# Shaping a minibinder against a bacterial DUF1893 protein

An arginine, long and positively charged, sits in a loop of a bacterial DUF1893 domain-containing protein. It shares its binding site with other arginines and with valines and threonines in strands and loops. That site was the target for a 67-residue helical minibinder.

Target sequence: MNDLEQAKTLLQSGGYSCVLCKGERTHTSTERGVLPLVRILSENTHLSGFSAADRIVGKAAALLFCLIGVKEVYAPVMSRAAVEVLSAHGILSSYDTTVETIVNREGTGACPMEQAVRELDQPEAALEAVKRTLAELAKRKEGSLQ

Starting binder: QSPLKRMVQRFQALTPAERRAAVRAVRAFVEEGSEAGLREVRRRLGPTMSRAELEEGARAFAQILLR

Every structure and binding effect described here came from computation, not from experiment.

In the starting model, binder helix 1 lay along the target from Thr97 to Val103, and helix 2 met the loop from Arg105 to Thr108. Helix 4 and the tail faced target Arg32, Arg55, Pro76 and Val77. Each variant made one binder substitution in the baseline, meaning the best design so far, and only improvements were carried forward.

## Glutamine 12 to tryptophan

Changing glutamine 12 to tryptophan in helix 1 weakened the modelled interaction. Gln12 had hydrogen-bonded to the backbone of target Thr98 and Glu100 while resting against Val99. The variant could not be placed reliably on the target, perhaps because the broad, rigid ring did not fit where a slender side chain had.

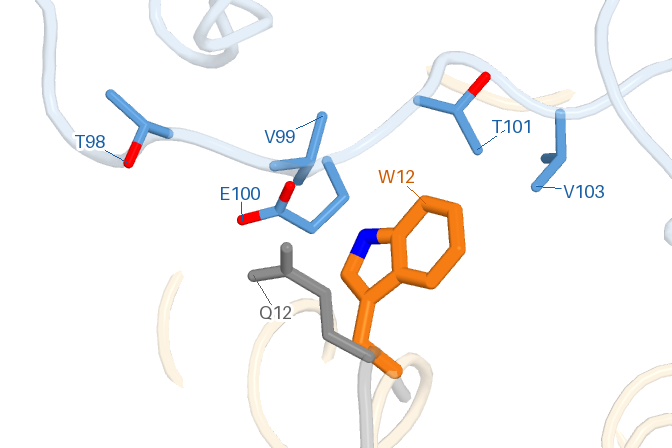
Glutamine 12 to tryptophan, with the old side chain in gray, the new one in orange and target residues, including Thr98, Val99 and Glu100, in blue. The close-ups each come from a single predicted structure, whose polar contacts are dashed; the text follows the consensus of the predictions, so the two can differ.

## Arginine 27 to glutamate

In helix 2, arginine 27 to glutamate ranked worse. Arg27 sat close to target Arg105, so reversing its charge might have relieved a repulsion. But it also donated a hydrogen bond to that residue's backbone, which a charged glutamate side chain cannot do. That bond may have mattered more, although the variant gave no dependable structure to check.

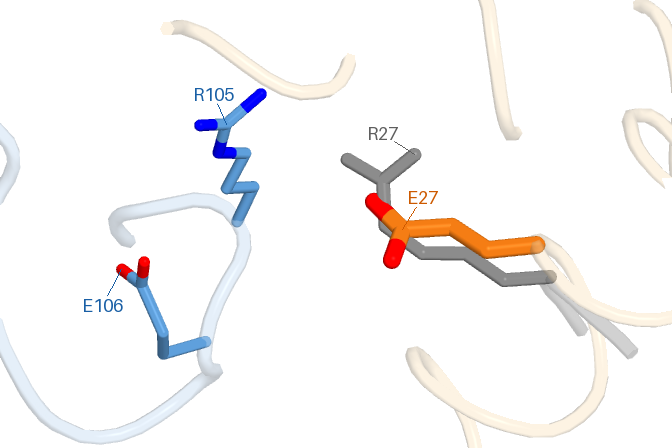
Arginine 27 to glutamate, beside target Arg105 and Glu106.

## Leucine 4 to valine

The binder was predicted to bind more weakly after leucine 4 to valine, early in helix 1. Leu4 had only grazed target Pro76 and Val77, and the variant's placement was uncertain, so the contacts explained little. Valine's lower tendency to form helices may have contributed.

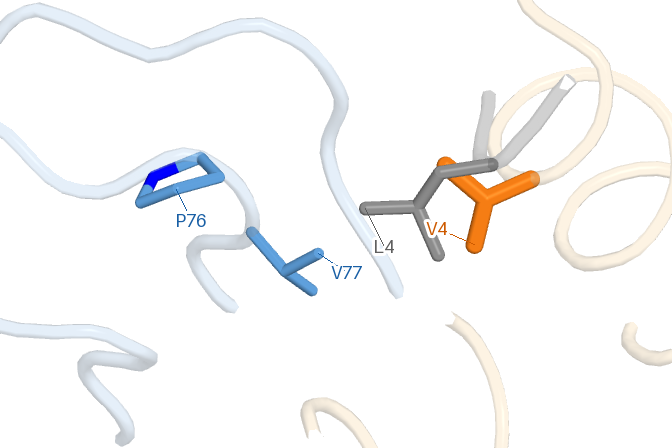
Leucine 4 to valine, near target Pro76 and Val77.

## Glutamine 12 to methionine

Glutamine 12 to methionine strengthened the modelled interaction and became the baseline. Met12 gave up the hydrogen bonds to the target backbone but stayed against target Val99. Methionine is unbranched and flexible like glutamine, yet nonpolar, which probably suited the valine better. An interface hydrogen bond can be worth little when its partners must first give up bonds to water.

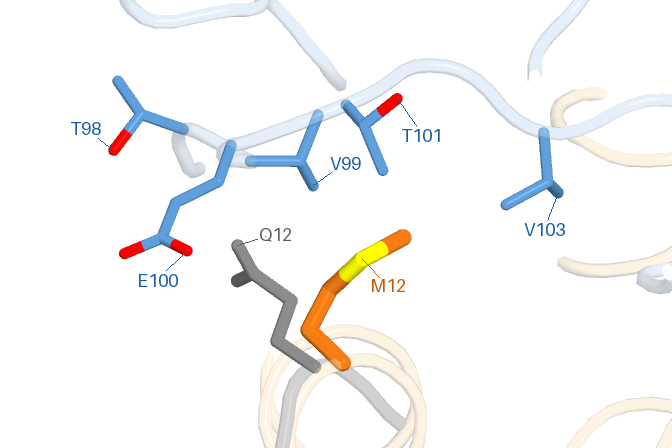
Glutamine 12 to methionine, with target Thr98, Val99 and Glu100.

## Isoleucine 64 to valine

Trimming isoleucine 64 to valine in helix 4 gave a design that ranked worse. Ile64 had spanned target Arg55, Pro76 and Val77, whereas Val64 kept only Val77. The side chains differ by a single carbon, and that extra reach apparently let isoleucine cover the patch.

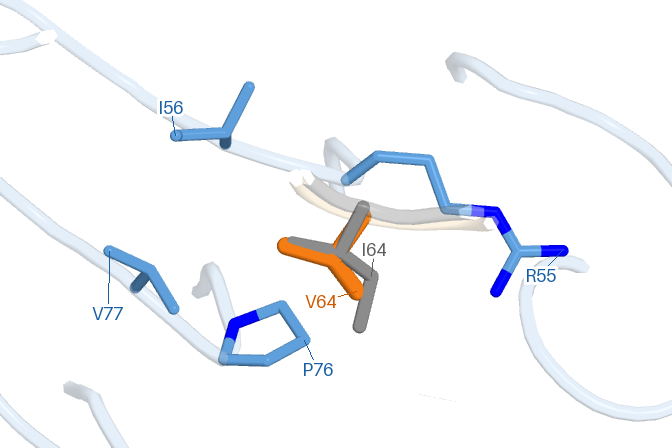
Isoleucine 64 to valine, among target Arg55, Ile56, Pro76 and Val77.

## Valine 8 to methionine

With valine 8 to methionine in helix 1, the modelled interaction got far weaker. Val8 had nestled against Thr97 on a target strand, and no convincing complex emerged with methionine. There may have been room only for a compact side chain.

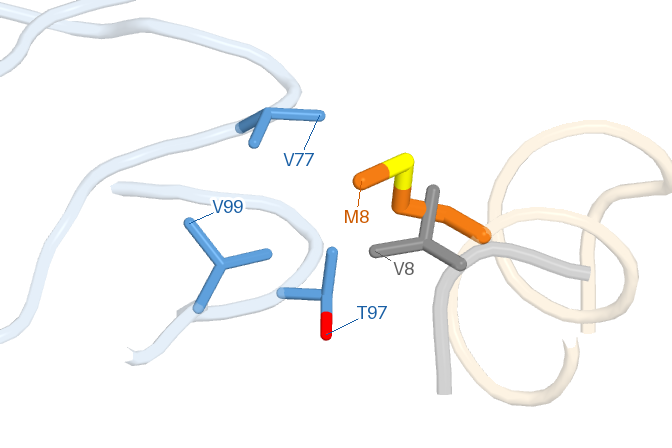
Valine 8 to methionine, facing target Val77, Thr97 and Val99.

## Methionine 12 to isoleucine

Methionine 12 to isoleucine ranked far worse. Met12 had leaned on target Val99, but the isoleucine variant found no well-defined position on the target. Being nonpolar was evidently not enough. Together with the tryptophan result, this suggested a need for a flexible, unbranched chain, whereas isoleucine branches right next to the backbone.

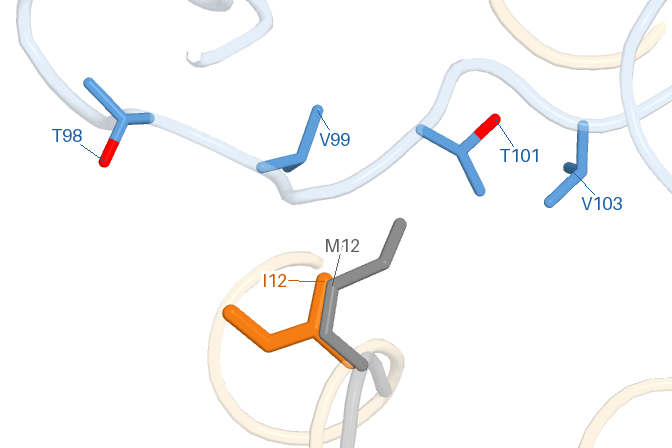
Methionine 12 to isoleucine, near target Val99, Thr101 and Val103.

## Arginine 19 to lysine

Predicted binding fell sharply with arginine 19 to lysine in helix 2. Arg19 had made only glancing contact with target Thr101, Val103 and Gly107, and the variant's bound arrangement was unresolved. Those contacts did not account for so large a loss. Since lysine kept the charge, arginine's length or flat, hydrogen-bonding tip may have mattered.

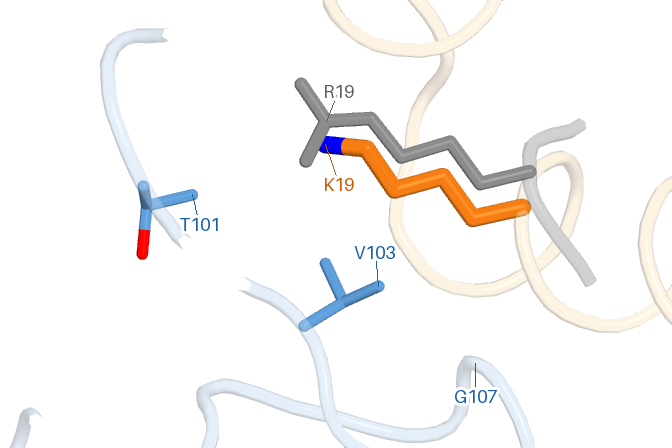
Arginine 19 to lysine, with target Thr101, Val103 and Gly107.

## Leucine 66 to valine

In the binder's tail loop, leucine 66 to valine made the modelled interaction much weaker. Leu66 had merely brushed target Arg105, yet the shorter side chain left the complex poorly defined. The contacts offered no clear reason.

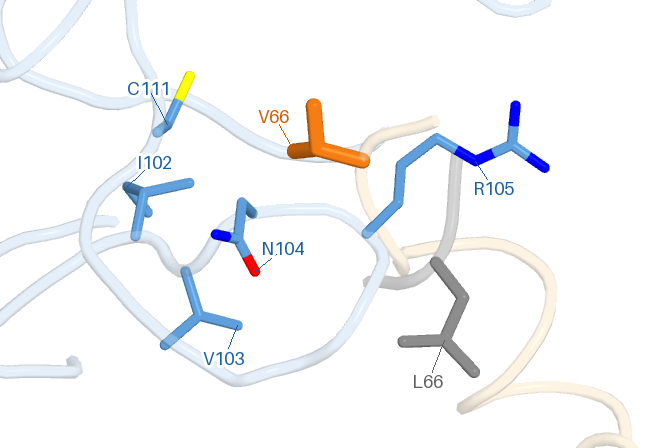
Leucine 66 to valine, laid onto the earlier design's pose near target Val103, Asn104 and Arg105.

## Leucine 66 to phenylalanine

Enlarging the same residue, leucine 66 to phenylalanine, also ranked far worse. No trustworthy model showed what replaced leucine's light contact with target Arg105. With both a smaller and a larger nonpolar residue disfavored, leucine's particular shape seemed important.

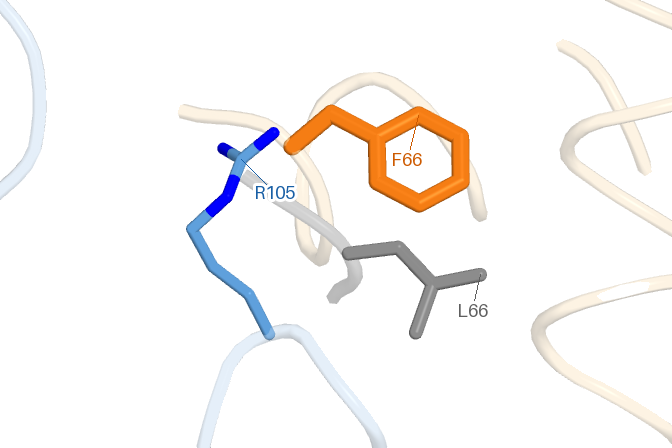
Leucine 66 to phenylalanine, beside target Arg105.

## Glutamine 63 to aspartate

The variant carrying glutamine 63 to aspartate in helix 4 was predicted to bind more tightly. Gln63 had simply rested against target Arg55, while Asp63 formed a salt bridge with it. Giving that positive loop residue a negative partner was the likely source of the gain. Asp63 joined Met12 in the baseline.

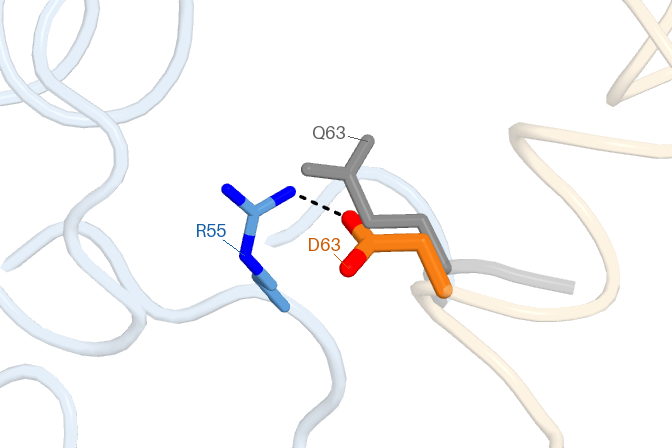
Glutamine 63 to aspartate, facing target Arg55.

## Leucine 4 to isoleucine

Leucine 4 to isoleucine weakened the modelled interaction. Leucine's faint contact with target Pro76 gave way to no consistent contact, and elsewhere binder Ile64 lost touch with target Arg55. Isoleucine, like valine, branches near the backbone, a shape that may have unsettled the packing around helix 1.

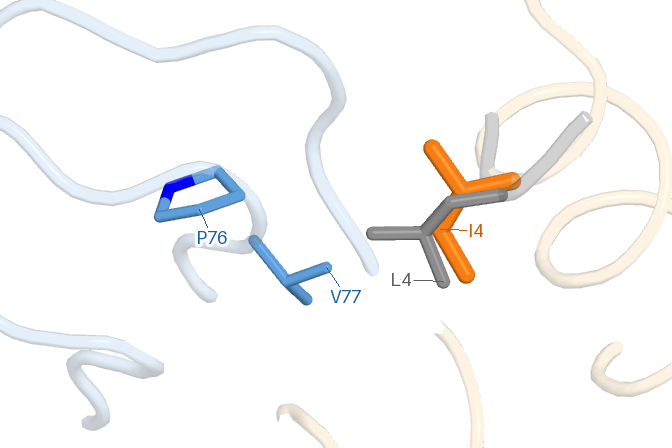
Leucine 4 to isoleucine, near target Pro76 and Val77.

## Arginine 20 to glutamate

Arginine 20 to glutamate in helix 2 left the ranking essentially unchanged, so the baseline kept arginine. Both side chains lay against target Thr108. That neighbor is neutral, which may be why the sign of the charge made so little difference.

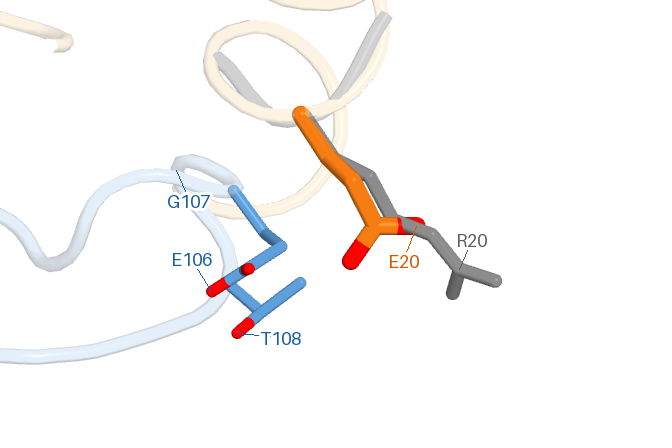
Arginine 20 to glutamate, alongside target Glu106, Gly107 and Thr108.

## Leucine 66 to tryptophan

Much weaker binding was predicted for leucine 66 to tryptophan. The new ring pressed against target Arg105, which leucine had only skimmed along with Asn104, but binder Ile64 lost its contact with target Pro76. The bulkier tail may have shifted the end of helix 4, gaining a local contact at the expense of the wider fit.

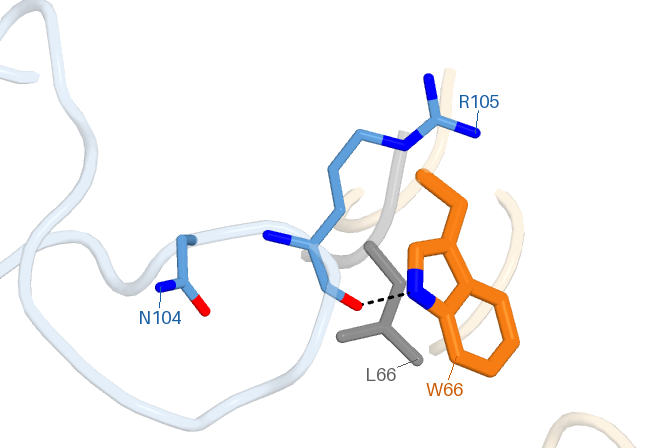
Leucine 66 to tryptophan, with target Asn104 and Arg105.

## Leucine 65 to glycine

At the end of helix 4, leucine 65 to glycine ranked far worse. Leu65 had lightly touched target Ile56, Val77 and Val103, and without it the binder had no reliable placement. Glycine removes the side chain and tends to loosen helices, so the loss may have reflected the binder's own structure as well as its contacts.

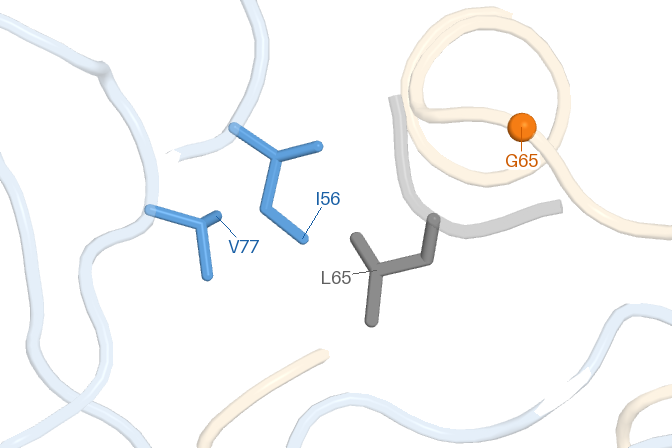
Leucine 65 to glycine, laid onto the earlier design's pose near target Ile56 and Val77.

## Arginine 20 to alanine

The modelled interaction got stronger with arginine 20 to alanine, which entered the baseline. Ala20 still touched target Thr108, so the contacts alone did not explain the gain. Since arginine and glutamate had performed alike, a small, neutral, helix-favoring residue may have made the same contact without the cost of confining a long, charged chain.

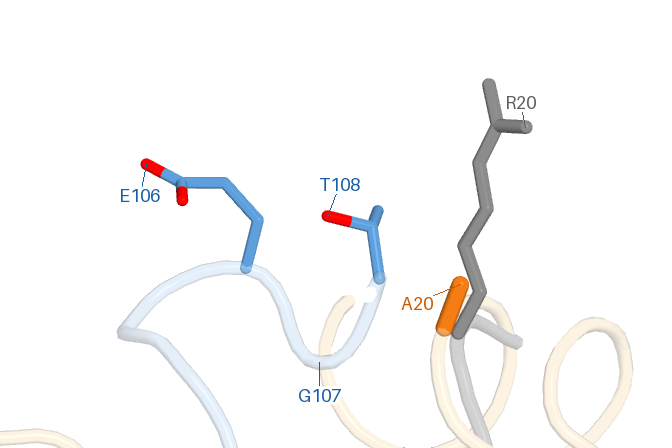
Arginine 20 to alanine, alongside target Glu106, Gly107 and Thr108.

## Lysine 5 to arginine

Predicted binding held about steady with lysine 5 to arginine in helix 1, and the substitution was not kept. In the baseline, Lys5 hydrogen-bonded to the backbone of target Asp96 and lay against both Asp96 and Thr97. Arg5 retained only Thr97, suggesting that the Asp96 contacts were dispensable.

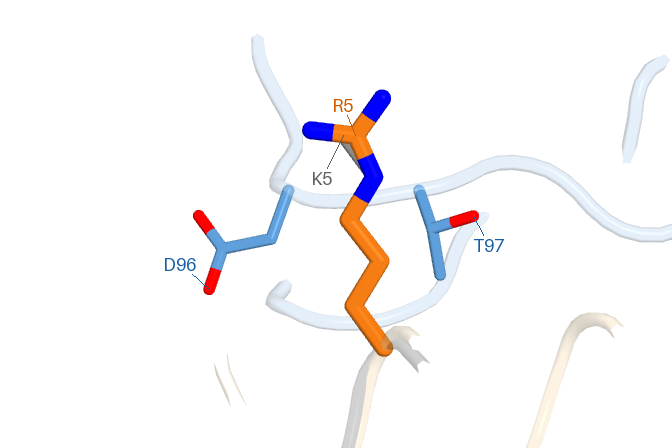
Lysine 5 to arginine, next to target Asp96 and Thr97.

## The design with Met12, Ala20 and Asp63

The best design combined glutamine 12 to methionine, arginine 20 to alanine and glutamine 63 to aspartate. It ranked far better than the start, and its interface was predicted with confidence.

Final binder: QSPLKRMVQRFMALTPAERAAAVRAVRAFVEEGSEAGLREVRRRLGPTMSRAELEEGARAFADILLR

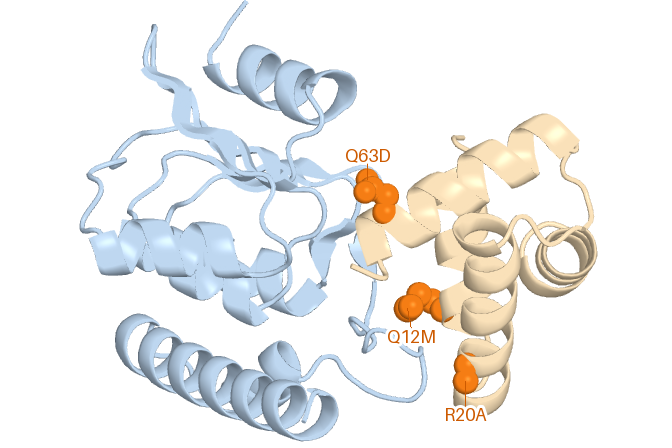
The whole final complex, with the target in pale blue, the binder in pale orange and the substituted Met12, Ala20 and Asp63 side chains as orange spheres.

## What this target wants from a binder

Along helix 1, the predictions favored nonpolar side chains of specific shapes: compact Val8 against target Thr97 and flexible, unbranched Met12 against target Val99. Binder Phe11 covered target Val103 but was never varied, and position 5 accepted lysine or arginine.

In helix 2, they favored small Ala20 at target Thr108, and Arg27 bonded to the backbone of target Arg105 despite the like charges. Binder Val23, also untested, met target Glu106 and Gly107. In helix 4, they favored negative Asp63 opposite target Arg55, with Ile64 long enough to span target Arg55, Pro76 and Val77.

The predictions argued against a longer chain at binder position 8, a bulky ring or early branch at 12, a charge reversal at 27 and a shorter chain at 64. They also favored keeping binder Leu4, Arg19, Leu65 and Leu66. These residues made little contact with the target, yet every substitution tried there weakened the modelled interaction.